Student: The target is the PilZ domain of the uncharacterized protein aq_1583 from Aquifex aeolicus.

Target sequence: RRRTVRVEPDPANPVVVELKVDSYSIKTKAKDISETGVGVILEKDKPESAEVIDIIQKNPNSWFDLYVHLPKHGTAHAKGRVRNLSIEEEGIYIRIGFEAEYSKEDREKVRRYVFE

Starting nanobody, numbered sequentially along the chain: QVQLVESGGGLVQPGGSLRLSCAASGFTISDYYMTWVRQAPGKGPEWIAVIFSDIGIIRTDSTKGRFTISRDNAKNTLYLQMTSLKPEDTALYYCAKSEGFMGPFDYRGPGTQVTVSS

The two are predicted to dock like this:
């Protein structure tokens, strides 16, 4: 299965992503989103960013909860797993892949946001 | 005994390329965070790139995609591929080992000098 369409949310209508990693709950804005995943930025100067990155790196096969708040399309919940990390000018970019079989209702919200 | 030895530096013209190597002994590099850091004269250390797990090849974008970290686990060696080099890349480049992503370095190598000049 291939995913080829990534959307960068309008800054005026951000997609807010809530990451639940171990005991941490972090809200951030999506840099990009597709049917299969979401990219977010963590601030590199915050100690909690370093802690979350360490947990992810030492548990690379772990799934964690994501709550994706889509403007005009509601909130989608999915399990996510990190696919890639990079250090960028604005922070630490994390590409998170959604589990393949998260709920049909939640998948439809994401599809409508991405394609509408 | 833990040892890190960098090589591959030198004098290079702007726009050139270099591949730095960091040969490790006394530990297995895939068990730790391995980081490339550079330090120019009179400046603090600048973190370039870190690698730990297969999903966690962490590349800094501060060098605008010009530098790529990699490793060869069979040779226990870390690499930094540098392209499109600029005078501001002139620095001592060293590799370092740590147990945590942002934790203190356990060991660092002596470094290899990169000088980008006409």
């Amino acid at each position: 299965r291939r995913r080829t369409v990534r959307v960068e949310p309008d800054p005026a209508n951000p997609v807010v992503v809530e990451l639940k990693v171990d005991s941490y709950s972090i809200k951030t804005k999506a840099k990009d989103i597709s049917e299969t995943g979401v990219g977010v930025i963590l601030e590199k100067d915050k100690p909690e960013s370093a802690e979350v990155i360490d947990i992810i790196q030492k548990n690379p096969n772990s799934w964690f909860d994501l709550y994706v708040h889509l403007p005009k399309h509601g909130t989608a919940h999915a399990k996510g797993r990190v696919r890639n990390l990079s250090i960028e000018e604005e922070g630490i970019y994390i590409r998170i892949g959604f589990e393949a079989e998260y709920s049909k209702e939640d998948r439809e919200k994401v599809r409508r946001y991405v394609f509408e | 005994q833990v040892q890190l030895v960098e090589s591959g530096g030198g004098l290079v013209q702007p726009g050139g390329s270099l591949r730095l190597s960091c040969a490790a002994s006394g530990f297995t590099i895939s068990d730790y965070y391995m980081t490339w850091v550079r330090q120019a004269p009179g400046k603090g250390p600048e973190w370039i790139a870190v690698i730990f797990s297969d999903i966690g090849i962490i590349r800094t974008d501060s060098t605008k995609g010009r530098f790529t970290i990699s490793r060869d686990n069979a040779k226990n060696t870390l690499y930094l591929q540098m392209t499109s080099l600029k005078p501001e890349d002139t620095a001592l480049y060293y590799c370092a080992k740590s147990e945590g992503f942002m934790g203190p370095f356990d060991y660092r190598g002596p470094g290899t000098q990169v000088t980008v000049s006409s």

Tutor: All the structures and binding changes here are computed predictions, not experimental observations.

Student: What happens when the binder takes I57M and M102F together?

Tutor: Predicted binding is weaker, so the starting design stays. Beforehand, I57 in CDR2 only grazes target L85, and M102 in CDR3 has no consistent partner. The altered binder cannot be placed reliably, so the contacts do not show which change is responsible.

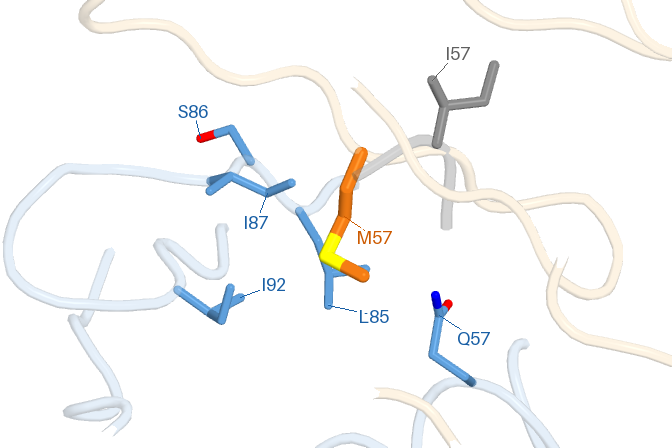
Binder change I57M, with the old side chain gray, the new one orange, and target Q57, L85, S86, I87 and I92 blue. The close-ups each come from a single predicted structure, whose polar contacts are dashed; the discussion ignores those that don't recur across predictions.

Student: How about D54G with I58E, both in CDR2?

Tutor: The modelled interaction gets slightly stronger, making this the best design so far. Binder position 54 has no stable contact before or after. I58 lies against target L85 and I87, whereas E58 makes a backbone-to-backbone hydrogen bond with I87. Binder R59 also settles against I87 as W47 leaves it. The loop may fit this target strand better, though neither change can be credited alone.

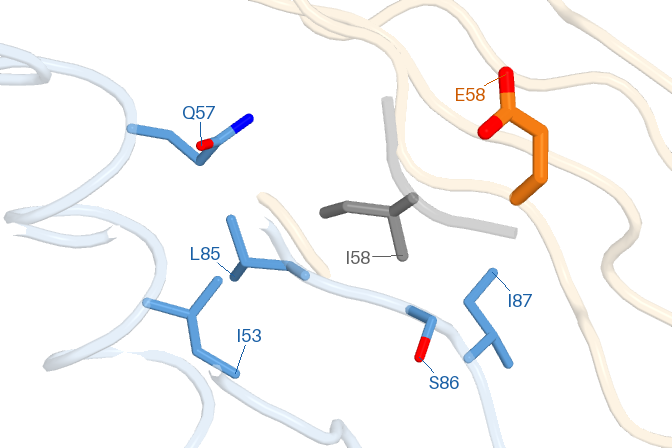
Binder change I58E near target Q57, L85, S86 and I87.

Student: Keeping those changes, what does Y33R do in CDR1?

Tutor: It is predicted to be strongly deleterious, and Y33 stays. The tyrosine hydrogen bonds to target D54 and rests against D54 and Q57 on a helix. With arginine, no dependable binding arrangement emerges. A positive charge might seem suited to the aspartate, but the ring and hydroxyl probably provide a fit that a flexible arginine cannot.

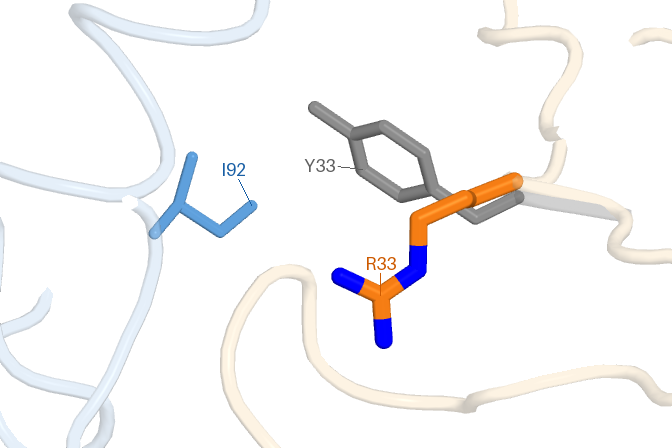
Binder change Y33R near target I92, with the old binder overlaid on the new pose.

Student: And S53F together with E58V?

Tutor: That design is expected to be a much weaker binder and is dropped. Binder S53 lightly brushes target Q57 and P60, while E58 bonds to the backbone of I87. The new complex is too uncertain to read. Phenylalanine may be too bulky at 53, but its effect cannot be separated from the valine's.

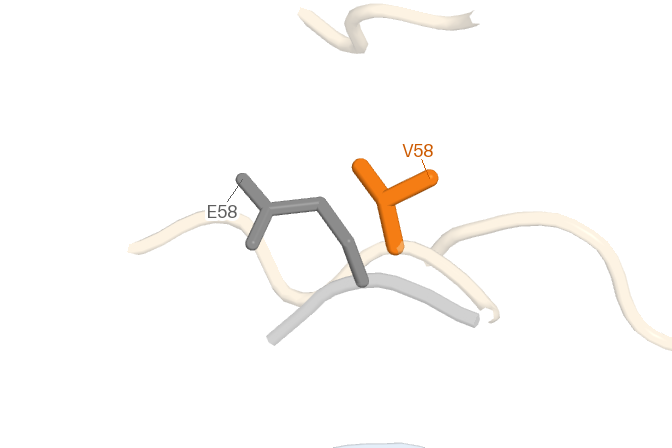
Close-up of binder change E58V.

Student: What does M102F do by itself?

Tutor: The calculation slightly favors it, and it is carried forward. M102 now contacts only target K44, while F102 also reaches S49, A50 and I53 on the helix and I92 on a strand. The broad ring appears to fill the space between them. Binder R59 also gains a salt bridge to target E89. This casts suspicion on I57M in the first design, although the background differs.

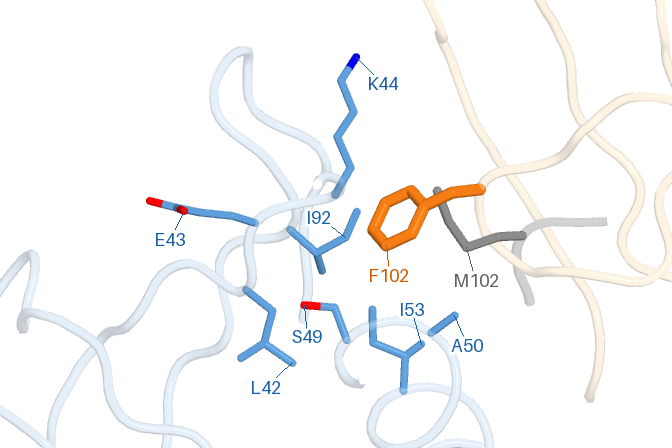
Binder change M102F among target K44, S49, A50, I53 and I92.

Student: What comes of S53A plus F102Y?

Tutor: The modelled interaction gets weaker, so neither is kept. Alanine cannot make the hydrogen bond that binder S53 now offers to the backbone of target Q57. Y102 still meets target K44, A50 and I53, but loses S49 and I92. Removing a useful hydroxyl at one site or adding one beside a nonpolar patch at the other could each contribute.

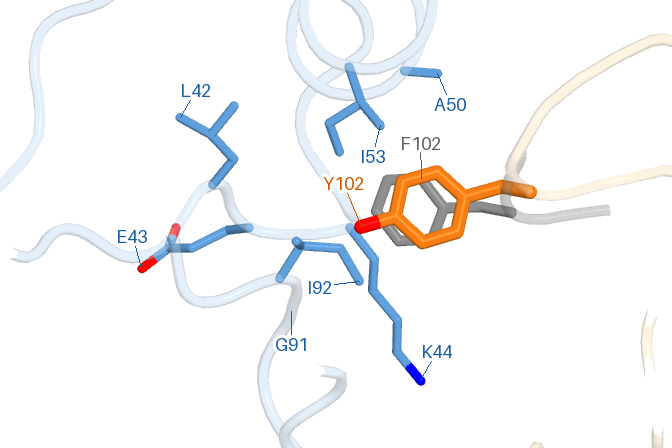
Binder change F102Y with target K44, A50, I53 and I92.

Student: Suppose the changes are E58L and F102L.

Tutor: The pair is disfavored by the calculation and set aside. In the best design so far, E58 pairs with the backbone of target I87, and F102 spans the patch from target K44 to I92. The leucine version has no trustworthy placement, so it is unclear which contacts survive.

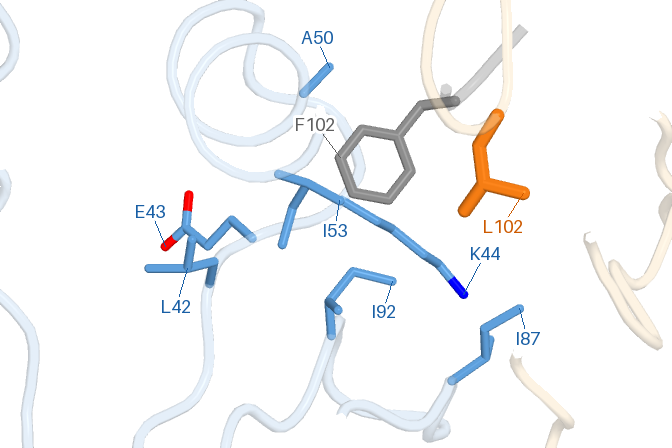
Binder change F102L with target K44, A50, I53, I87 and I92.

Student: How does S53T with G100R fare?

Tutor: Predicted binding is stronger, and both join the best design so far. G100 in CDR3 has no regular partner, but R100 forms a salt bridge with E51 on the target helix. T53 only skims target Q57, where serine makes a hydrogen bond. The charge pair is the visible gain, but this design does not isolate it.

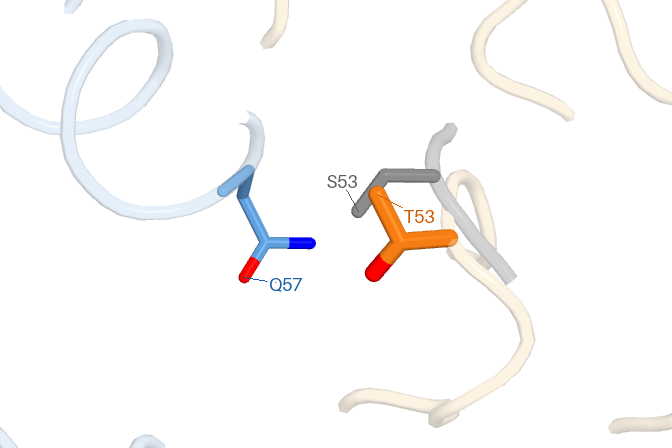
Binder change S53T beside target Q57.

Student: On that background, what about F102L alone?

Tutor: It is predicted to be deleterious, so phenylalanine remains. F102 sits against target K44, A50 and I92, whereas leucine retains just a glancing contact with I92. Both side chains are hydrophobic, which suggests that this patch also calls for the reach and flat surface of a ring.

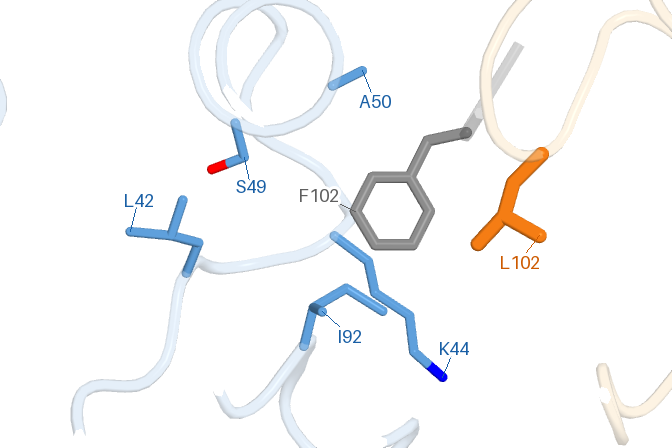
Binder change F102L near target K44, S49, A50 and I92.

Student: And F102W?

Tutor: That is predicted to be roughly neutral, and F102 is retained. Tryptophan keeps target K44, A50 and I92 and adds S49, I53 and G91. There seems to be room for a larger aromatic group, but touching more of the target brings no clear advantage.

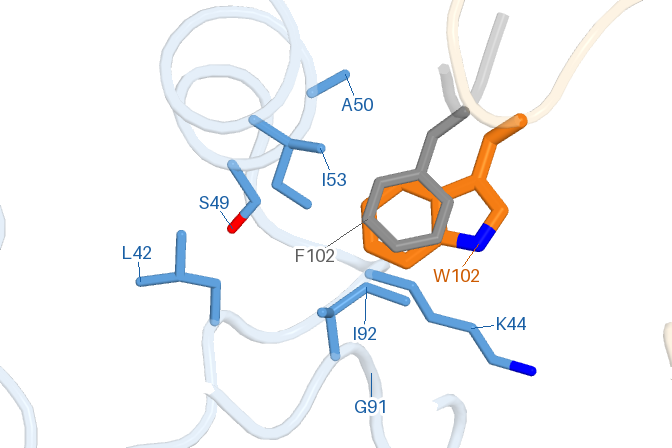
Binder change F102W among target K44, S49, A50, I53, G91 and I92.

Student: What does I57M do on its own?

Tutor: The design is expected to be a weaker binder, so I57 stays. Isoleucine lies on target L85 and S86, while methionine contacts L85, I87 and I92. Meanwhile, binder R59 loses its salt bridge to target E89, and binder D61 comes near target E90, another negative charge. The branched isoleucine may hold this stretch in better alignment with the target strand.

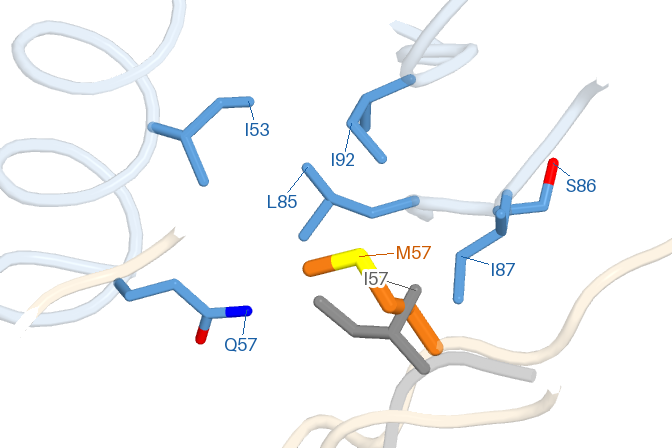
Binder change I57M near target L85, S86, I87 and I92.

Student: What is the result of I55Y with R59M?

Tutor: Predicted binding is weaker, and both are discarded. Binder I55 grazes target Q57, and tyrosine adds only faint contacts with R83, N84 and L85. M59 still leans on target I87 but has no charge to pair with E89. The binder also shifts, losing the backbone bond from its E58 to target I87. Either change could be disturbing the fit along the strand.

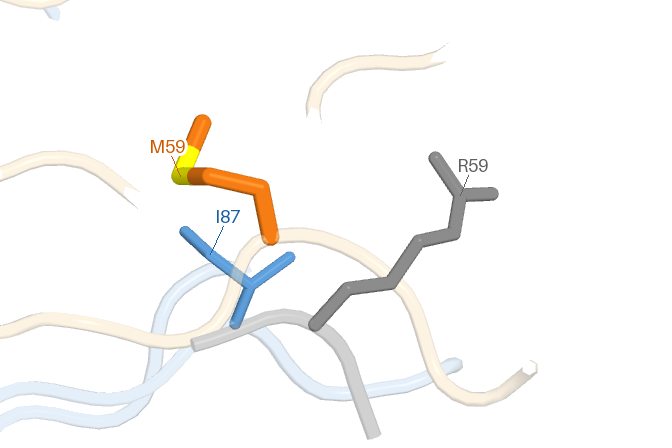
Binder change R59M beside target I87, with the old binder overlaid on the new pose.

Student: How about E58V and R100F?

Tutor: The calculation disfavors them, leaving the best design so far unchanged. V58 preserves the bond to target I87, which uses only main-chain atoms. F100 gives up the salt bridge to target E51 and finds no lasting replacement. That is a plausible cost, although the valine may contribute too.

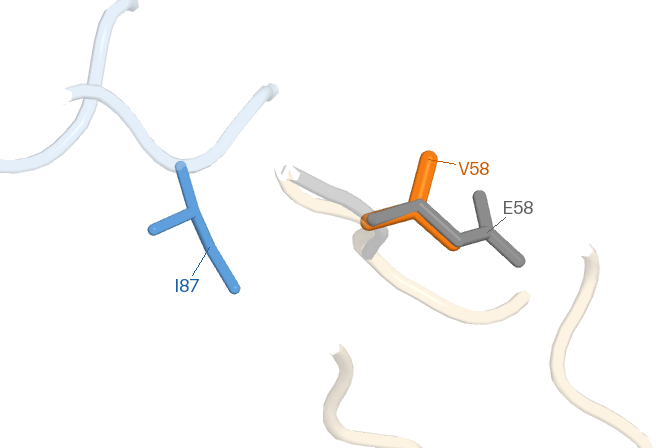
Binder change E58V beside target I87.

Student: What if R59N is combined with F102D?

Tutor: The modelled interaction gets far weaker, and neither is adopted. Beforehand, R59 contacts target I87 and E89, and F102 covers target K44, A50 and I92. Afterwards, the binder's position is unresolved. Burying aspartate against a largely nonpolar patch is probably costly, even with K44 nearby, and asparagine lacks arginine's length and charge.

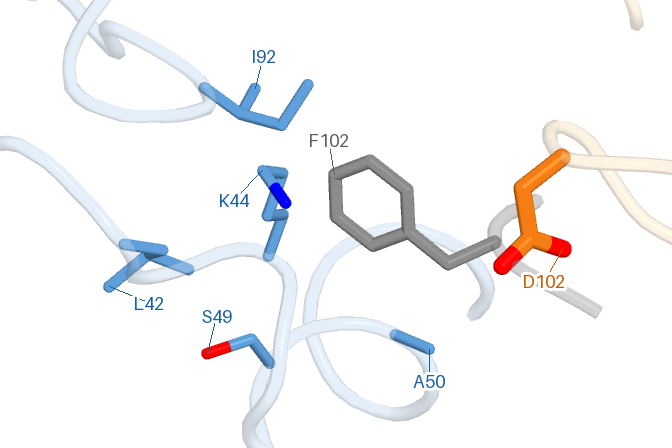
Binder change F102D with target K44, S49, A50 and I92.

Student: And R59F with F101V?

Tutor: This pair is predicted to be deleterious and is left behind. F59 touches target S86 in place of I87 and E89, while binder I57 and E58 lose their holds on that strand. V101 keeps the contacts of F101 with target I53 and I92 and adds A50. The losses cluster around binder position 59, which suggests, without proving, that the trouble lies there.

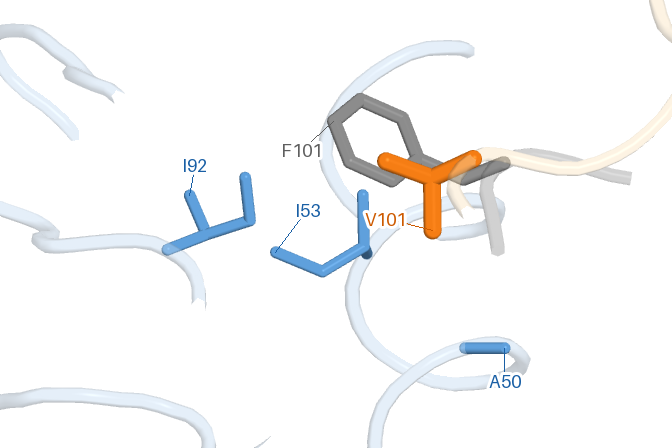
Binder change F101V near target A50, I53 and I92.

Student: What do R100K and F101M do together?

Tutor: Predicted binding is about the same, so R100 and F101 remain. Like phenylalanine, M101 rests on target I53 and I92, but K100 scarcely reaches target E51. Binder R59 also loses its salt bridge to target E89, while new contacts appear, including binder F102 with target S49. Neither salt bridge therefore looks indispensable, perhaps because other contacts compensate.

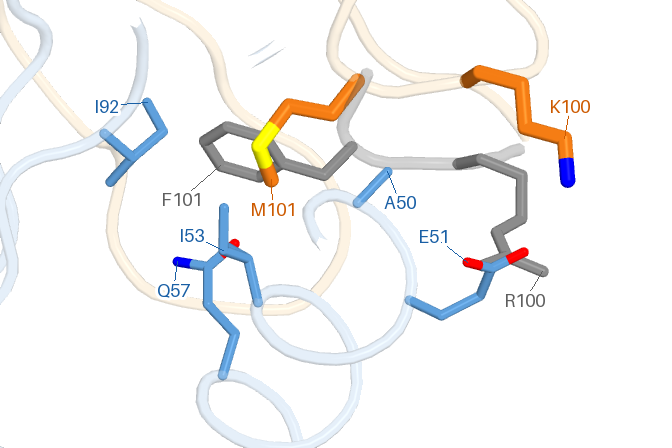
Binder changes F101M and R100K with target A50, E51, I53 and I92.

Student: What happens with T53S?

Tutor: Returning to serine makes the modelled interaction weaker, so threonine stays. T53 skims target Q57, whereas S53 lies against target P60. Binder F102 loses target K44 and binder T60 loses target S86, though Y33 gains contacts on the helix. This isolates a benefit from threonine, whose extra methyl group may help shape the loop. The direct contacts do not explain it.

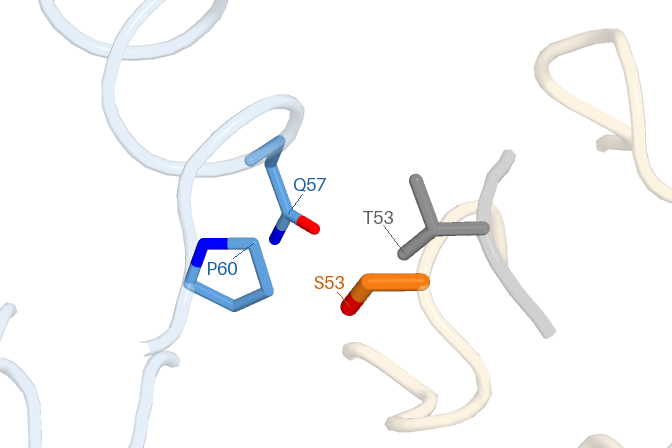
Binder change T53S near target Q57 and P60.

Student: How does E58Y turn out?

Tutor: It is disfavored by the calculation, and glutamate is kept. Y58 still bonds to the backbone of target I87, but binder T60 loses its own backbone bond to I87 and its contact with S86. The salt bridge from binder R59 to target E89 goes as well. The side chain at 58 may matter through the way it positions its neighbors.

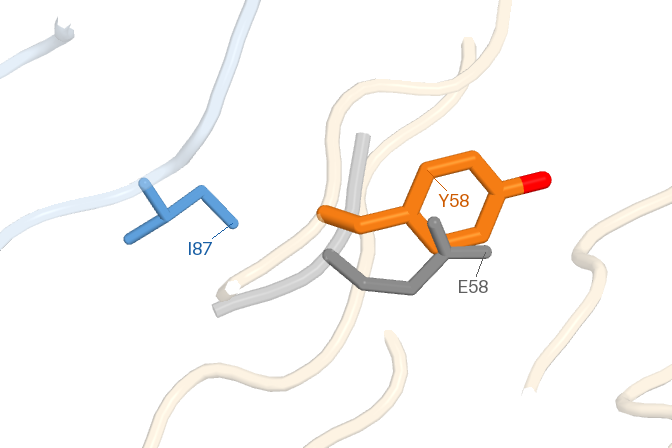
Binder change E58Y beside target I87.

Student: What about G56N in CDR2?

Tutor: This is expected to be a much stronger binder and becomes the best design so far. G56 has no persistent contact, and N56 merely brushes target L85. The gains appear nearby: binder G54 hydrogen bonds through its backbone to target Q57, and binder I55 settles on target V82. Asparagine may favor a loop shape that presents these neighbors to the target.

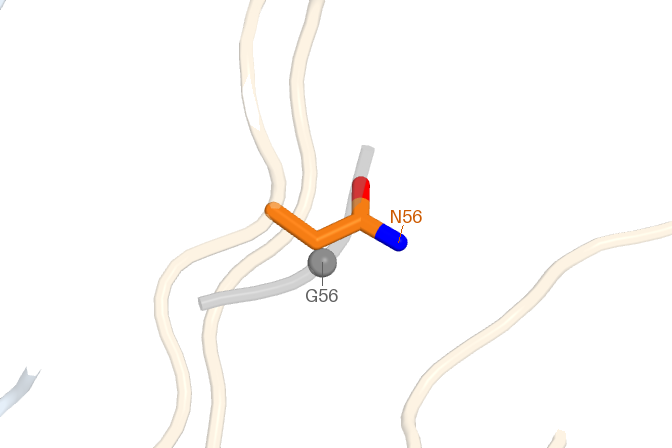
Close-up of binder change G56N.

Student: Which design is best overall?

Tutor: The one carrying S53T, D54G, G56N, I58E, G100R and M102F. Its predicted binding is far stronger than the starting design's, and its interface is modelled with confidence.

Final sequence: QVQLVESGGGLVQPGGSLRLSCAASGFTISDYYMTWVRQAPGKGPEWIAVIFTGINIERTDSTKGRFTISRDNAKNTLYLQMTSLKPEDTALYYCAKSERFFGPFDYRGPGTQVTVSS

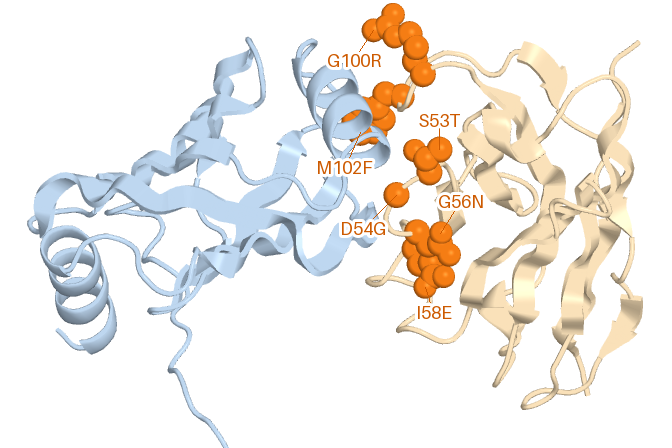
The whole final complex, with the target pale blue, the binder pale orange, and side chains that differ from the start as orange spheres.

Student: So what does this target want from a binder?

Tutor: The predictions favor nonpolar CDR3 side chains over target A50, I53 and I92. Binder position 102 does best with phenylalanine or tryptophan, and 101 takes phenylalanine or, in one paired design, methionine. A positive residue at binder position 100 appears to suit target E51.

Along the target strand from L85 to I87, they favor a branched I57 in the binder, glutamate at 58, arginine at 59, and backbone hydrogen bonds from E58 and T60. Against target D54 and Q57, they favor binder Y33, with a CDR2 loop containing T53, G54 and N56 that brings its backbone up to Q57.

They disfavor arginine at binder position 33, methionine at 57, tyrosine at 58 and leucine at 102. A bulky residue at 53, aspartate or tyrosine at 102, and replacements for R59 also look risky, though that evidence comes only from paired changes.